# Fitting a helical minibinder to calmodulin

How does a small, water-soluble protein cover an oily surface that has charged residues along its edge? It needs hydrophobic side chains of the right shape, with polar groups placed where they can find partners or reach water. Calmodulin from Eimeriorina poses this problem, here for a 68-residue, three-helix minibinder.

The target sequence, which may be one domain of the protein: MASTARLREAFALFDRDGDGELTASEALLALRSTGVVVSSEESDGMPASMSWEQFEGWVSKKMSGANPEADLIKSFKVFDTKGDGTLSTDELTQVIKTLGDLLTDDEVDKMIQDADPNKTGRINYAQFVKVLLSN

The starting binder: SNINKIRKSLKEVKKVDEEEQDILFNEAFDLAYGLEEEYGDKELIKRQILLLMIMKAWRKKIWKKEHN

Predicted complex (target, then binder):
Amino acid sequence: MASTARLREAFALFDRDGDGELTASEALLALRSTGVVVSSEESDGMPASMSWEQFEGWVSKKMSGANPEADLIKSFKVFDTKGDGTLSTDELTQVIKTLGDLLTDDEVDKMIQDADPNKTGRINYAQFVKVLLSN
Amino acid sequence: SNINKIRKSLKEVKKVDEEEQDILFNEAFDLAYGLEEEYGDKELIKRQILLLMIMKAWRKKIWKKEHN
Repeated sequence: MASTARLREAFALFDRDGDGELTASEALLALRSTGVVVSSEESDGMPASMSWEQFEGWVSKKMSGANPEADLIKSFKVFDTKGDGTLSTDELTQVIKTLGDLLTDDEVDKMIQDADPNKTGRINYAQFVKVLLSN
Repeated sequence: SNINKIRKSLKEVKKVDEEEQDILFNEAFDLAYGLEEEYGDKELIKRQILLLMIMKAWRKKIWKKEHN
């Protein structure tokens, strides 16, 4: 997790003019340099220019609003073309293989079994997200 | 090249502890979101982002089972 000190250092590094403000592009670079992950939706919501106080406030708001269950469901929903709360196992397999053979066949099988335990061919992704986030 | 960096980082993820895993996932997400900003809102990039989210969440089920 990025500390305030790390964020302040990154802010100063990307403040090329030293005027105490970053553009949205510079702020995005600064955040990513500290290991903070920013989605394209979040970056679209960034102000065009930010002082340090605005930058710190924006980051604080982002961290306080984190909801991994909702974030995962929203990401799955992008691929739910029917709008019925499900994906096919073929669609999940396409996602799994998008970076090539990153997972072994056994790992893929385990993920599909967790996602579609009744072997219906359809995945209720809200329920799968609960499985993903369970201990 | 960035895709290859993502792939290499994720191949290491099962070999390291949870703190290092967080670092590797953050690097992978950064590269993936950078591609989305540069090339627009493409389905392939959205698939990559979703996979990273799934793997980050699912890591406890995968790697804890192997160490049990």

All structures and outcomes here are computed, with each effect judged from a model's assessment of the predicted interface, and none is measured. Every candidate adds substitutions to the running best and is compared with it. Substitutions always refer to the binder.

## The face of helix 3 and its neighbours

What happens with K11Y+Y33T+R47W+M53I? The candidate ranks far worse than the start. Binder R47 originally lies against target F79, V95 and T98, M53 against target D71, L72 and S75, and Y33 against target V37. The model cannot place the altered binder reliably, so no new contacts can be read and no single substitution blamed.

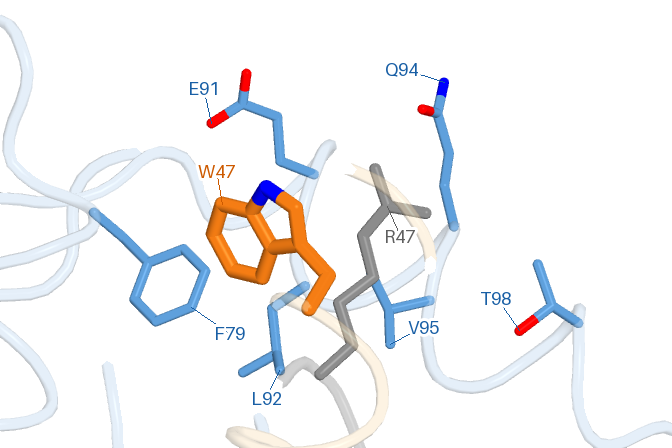
R47W near target F79, V95 and T98, with the old side chain in gray, the new one in orange and target residues in blue. Dashes in these pictures mark polar contacts in a single prediction; the description keeps to bonds found in a majority of the models.

How does R7D+E37Q+K46A+M53A fare? Again the result is far worse, with an uncertain binding position. In the start, binder R7 hydrogen-bonds to the backbone of target L99, and K46 rests on target V78 and F79. Reversing the first's charge while trimming both K46 and M53 plausibly removes too much support.

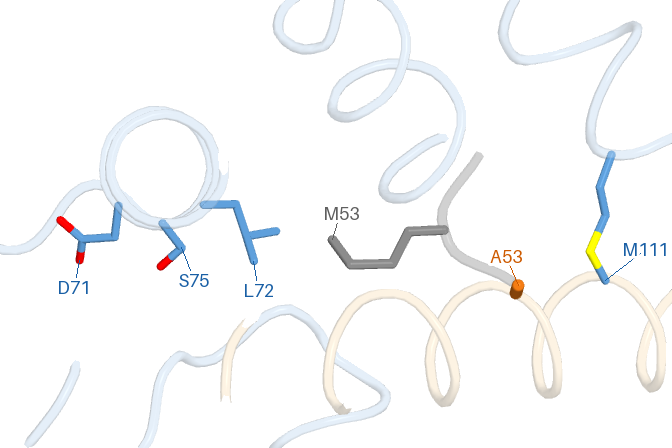
M53A beside target D71, L72, S75 and M111.

What about Q48M+M55L? The modelled interface improves, and this becomes the running best. Binder Q48 touches target T98 and L99, whereas methionine keeps only L99, a hydrophobic partner that probably suits it better than it suits an amide. Position 55 moves from target L102 to L103. Either change could be responsible.

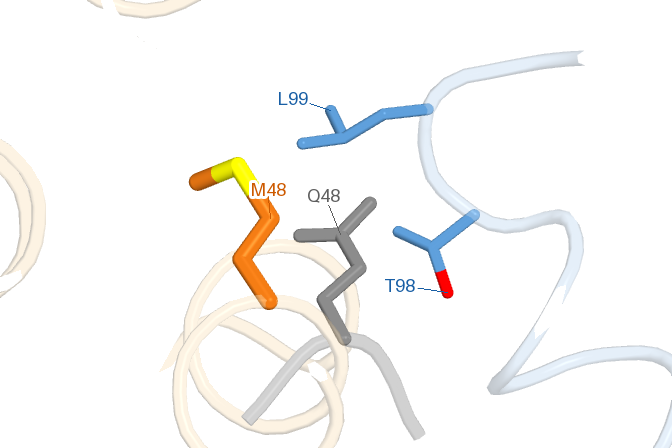
Q48M with target T98 and L99.

Where does S9L+K11E+K14R+L50A lead? It ranks better, and all four substitutions carry forward. Binder A50 gives up leucine's contacts with target F76 and V95, keeps S75 and F79, and adds V78. The binder shifts, perhaps because the smaller side chain lets helix 3 settle differently. Its I6 now reaches target L102, and R7 bonds to the backbone of target G100 instead of L99. Binder R14 retains the salt bridge to target E107 and also packs against it, while L9 and E11 have no consistent partner.

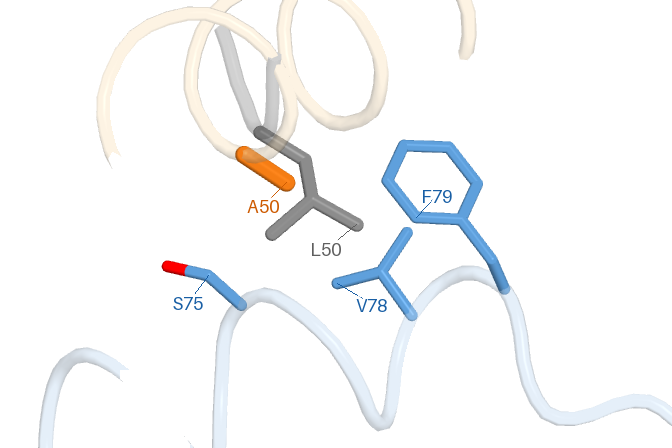
L50A near target S75, V78 and F79, with the old binder laid onto the new pose.

## Around target V78, I96 and L99

What does N26D+L51I do? The interface deteriorates in the model. Binder N26 donates a hydrogen bond to the backbone of target G35, which a charged aspartate side chain cannot do. Isoleucine at 51 keeps target I96 and L99 but trades V95 for L102, and binder I6 loses L102. The lost bond and the altered branching are both plausible costs.

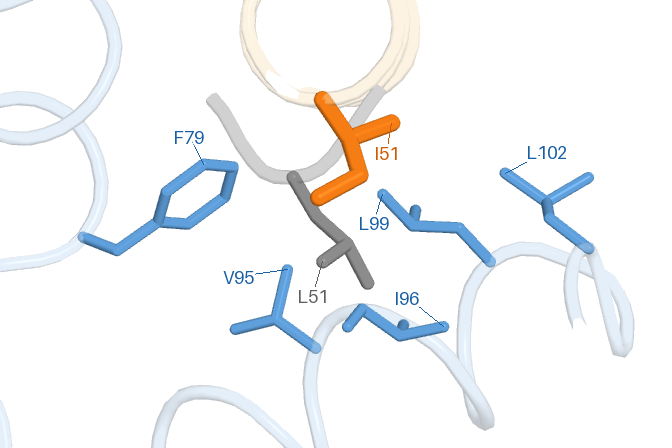
L51I among target V95, I96, L99 and L102.

How does L51E+K65Y compare? It ranks worse. Binder position 51 leaves target V95, I96 and L99 for F79 and T98 as the pose shifts, consistent with a charge avoiding an oily pocket. Binder Y65 gains packing on target M111 and a hydrogen bond to D114, but the pair still falls short.

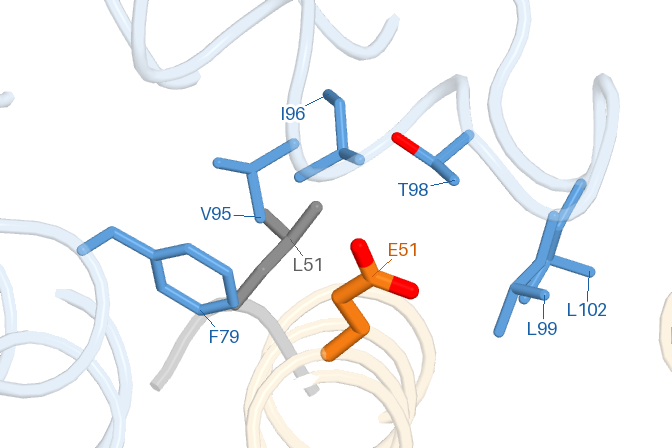
L51E with target F79, V95, I96, T98 and L99.

And K46Q+L52M? This pair also ranks below the running best. Binder K46 lies on target V78, which glutamine only grazes, and position 52 loses its faint touch on target L102. Further away, binder I6 loses target L102 and R7 loses its bond to target G100. The small local changes do not clearly explain that rearrangement.

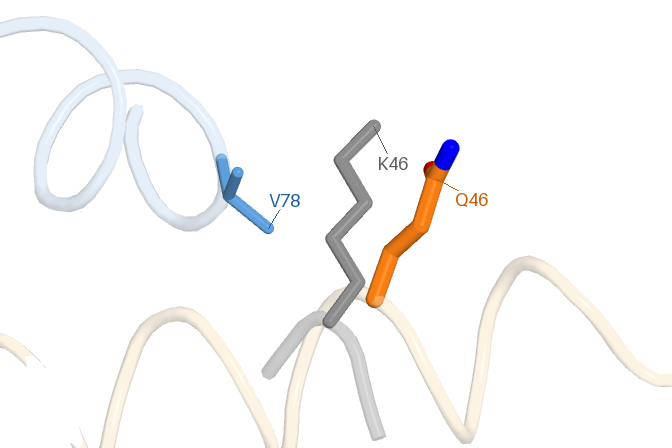
K46Q next to target V78.

What comes of F29W+K46W+M48A+L51Y? The modelled interface deteriorates sharply. Binder W29 loses phenylalanine's contact with target V37, while W46 and A48 keep target V78 and L99, respectively. Binder Y51 retains leucine's partners and adds target T98 and a hydrogen bond to the I96 backbone. The pose shifts, however, suggesting that the larger rings are accommodated at the expense of the overall fit.

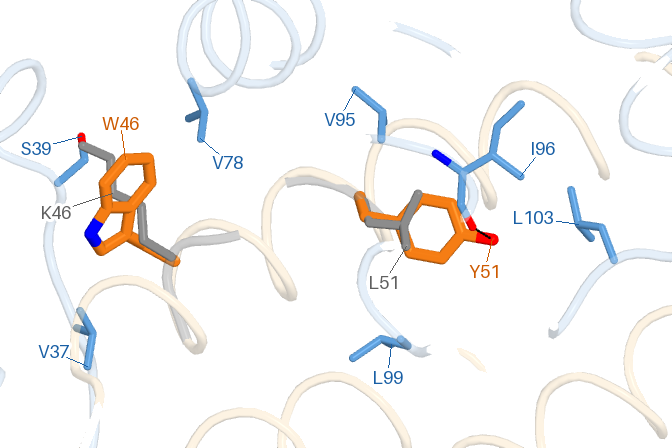
L51Y and K46W near target V78, V95, I96 and L99, with the old binder laid onto the new pose.

## The L102–L103 loop and the M111 patch

What is the effect of K5R+R59F? The candidate ranks better and takes over as the running best. Binder position 59 exchanges a salt bridge with target E107 for packing on target L103, and binder R14 gains a hydrogen bond to the backbone of target L102. Covering a leucine may be worth more than an exposed ion pair, especially as R14 still pairs with target E107. Position 5 has no stable contact either way, so F59 is the likelier contributor, though it is not tested alone.

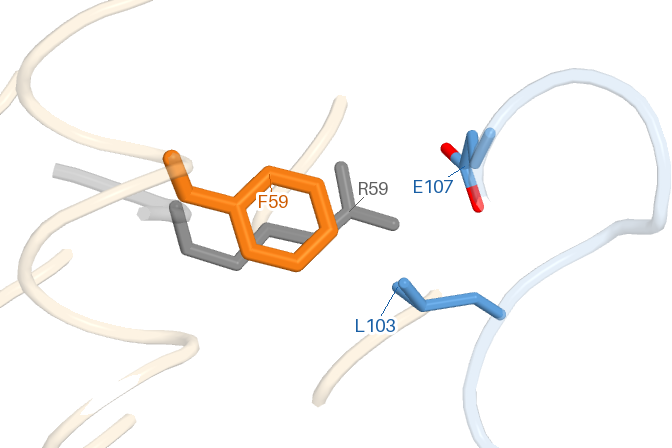
R59F beside target L103 and E107.

How does L51N+L55F turn out? It ranks far worse. Binder N51 hydrogen-bonds to the backbone of target V95 but loses I96. Binder L55 spans target L102, L103 and M111, whereas phenylalanine holds only L103. A polar group in one pocket and a rigid ring in the other both appear to weaken the hydrophobic fit.

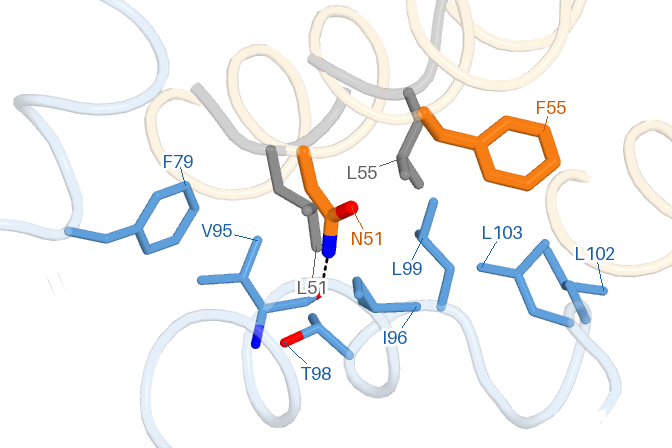
L51N and L55F near target V95, I96, L99, L102 and L103.

What follows from N26D+W58A? The modelled interface gets worse, and the binder shifts. Binder W58 covers target L103, E107, K110, M111 and L132 and hydrogen-bonds to D114, while alanine reaches only M111. Binder N26 is only marginally in contact by now, so the missing indole ring is the likelier cause.

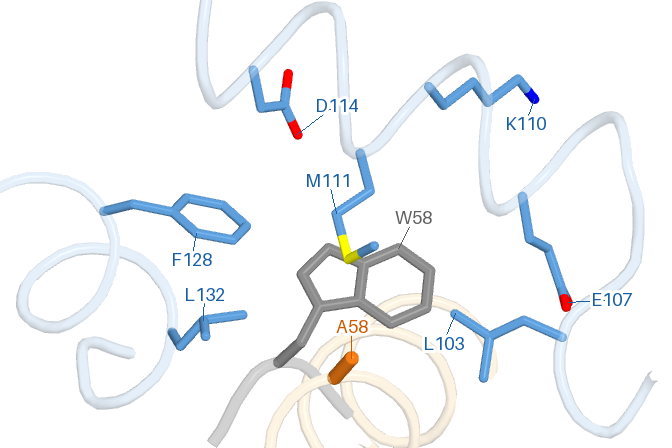
W58A with target L103, E107, K110, M111, D114 and L132.

Where does W58L+F59E land? It ranks worse, again with a changed pose. Binder L58 finds a hydrophobic setting among target I96, L103, M111, F128 and L132, but gives up E107, K110 and the D114 bond. Binder E59 loses target L103 and brings negative charge to an acidic region. Tryptophan may suit this boundary because it offers both a broad face and a hydrogen-bond donor, though the pair cannot separate the two effects.

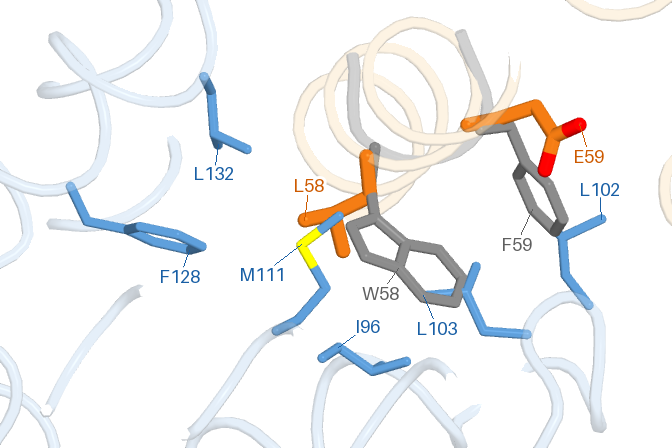
W58L and F59E near target I96, L103, M111, F128 and L132, with the old binder laid onto the new pose.

What does R7E+R14Y+Y33G+L55V bring? A large deterioration of the modelled interface. Binder position 7 switches its backbone bond from target G100 to D101, placing a glutamate by an aspartate. Binder Y14 hydrogen-bonds to target E107 but cannot form a salt bridge. Binder G33 loses target R32, and V55 keeps only target L103. Poorer charge pairing and thinner packing probably add up.

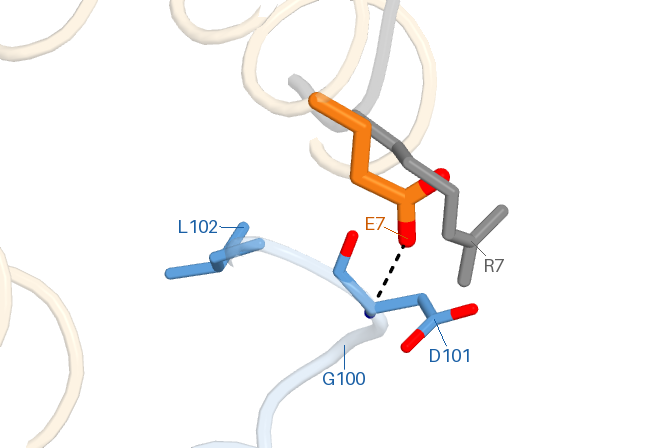
R7E beside target G100, D101 and L102.

## The S75–F79 wall

How does I23V+L51V+I54V+I62L perform? It ranks far below the running best. Binder V51 trades target I96 for F79, and V54 keeps target F76 while losing S75 and F79. Valine may be too short to fill these central sites. Binder L62 picks up target K110 and V23 brushes target R6, without making up the difference.

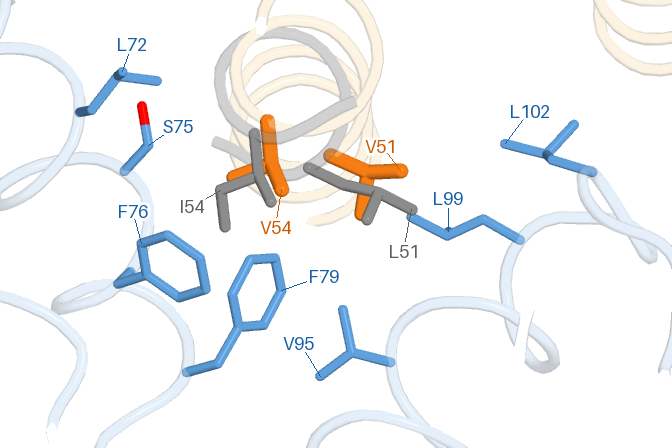
L51V and I54V among target S75, F76, F79, V95 and L99.

What about R7A+A50S+I54L+A57S? This candidate ranks far worse too. Binder A7 loses the bond to target G100, L54 trades target S75 and F79 for M111, and S57 loses target L72. Binder S50 keeps alanine's partners but puts a hydroxyl beside target V78 and F79, which may be costly to bury. The damage cannot be assigned to one position.

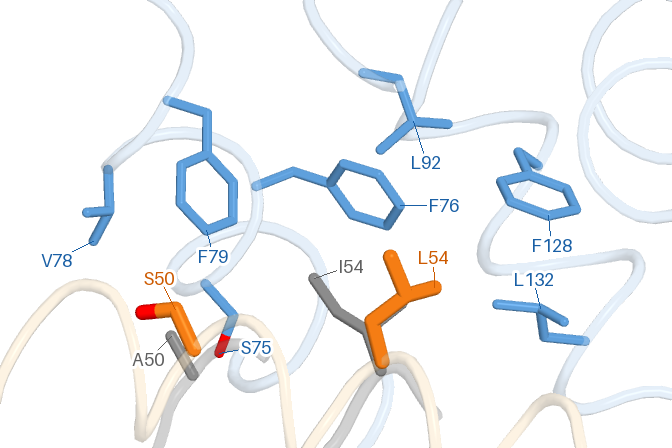
I54L and A50S near target S75, F76, V78 and F79.

What happens with I23E+A50L? The interface deteriorates in the model. Binder L50 regains target F76 and V95, but the pose shifts, binder I6 and R7 lose target L102, and R7's bond to target G100 breaks. Position 23 makes no lasting contact before or after. This supports the inference that a small residue at 50 helps helix 1 meet the target's loop.

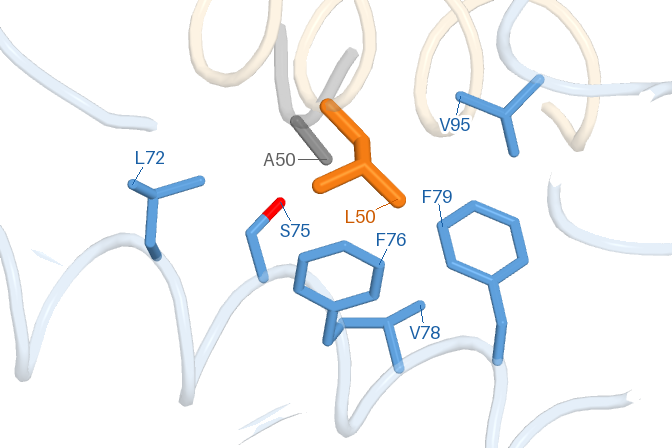
A50L with target S75, F76, V78, F79 and V95.

## What this calmodulin surface favors

The best design overall carries K5R+S9L+K11E+K14R+Q48M+L50A+M55L+R59F. It ranks far better than the start, and its interface is predicted with confidence.

Its sequence: SNINRIRKLLEEVRKVDEEEQDILFNEAFDLAYGLEEEYGDKELIKRMIALLMILKAWFKKIWKKEHN

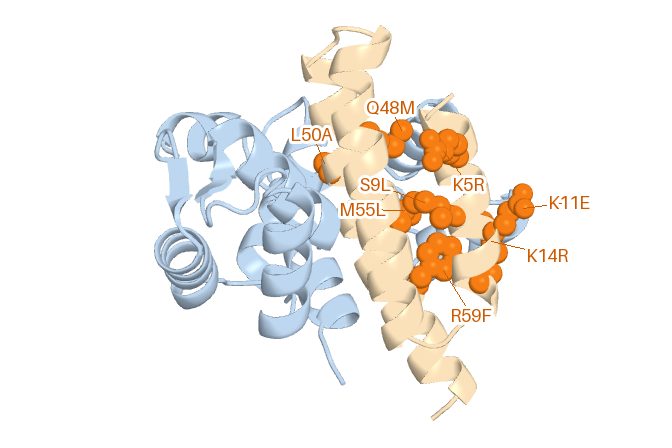
The whole final complex, with the target in pale blue, the binder in pale orange and side chains that differ from the start as orange spheres.

The predictions favor a hydrophobic face on helix 3, sized position by position, although most of the evidence comes from combined substitutions. Binder A50 and I54 fit the target's S75–F79 wall, and A57 meets target L72 and L132. Binder M48 and L51 cover target L99, with L51 also on I96, while L55 and F59 cover target L103. Binder W58 bridges the target's M111 patch and its charged rim.

Around that core, the models favor positive residues on helix 1: R7 bonding to the target's loop backbone and R14 pairing with target E107, while binder I6 and L10 rest on target L102.

They disfavor bulk or a hydroxyl at 50, smaller residues at 58 and acidic residues at 7 or 59. Every candidate replacing binder L51, whether with isoleucine, valine, tyrosine, asparagine or glutamate, ranks worse. A new local contact deserves caution when it pulls helix 1 out of its seat on target L102.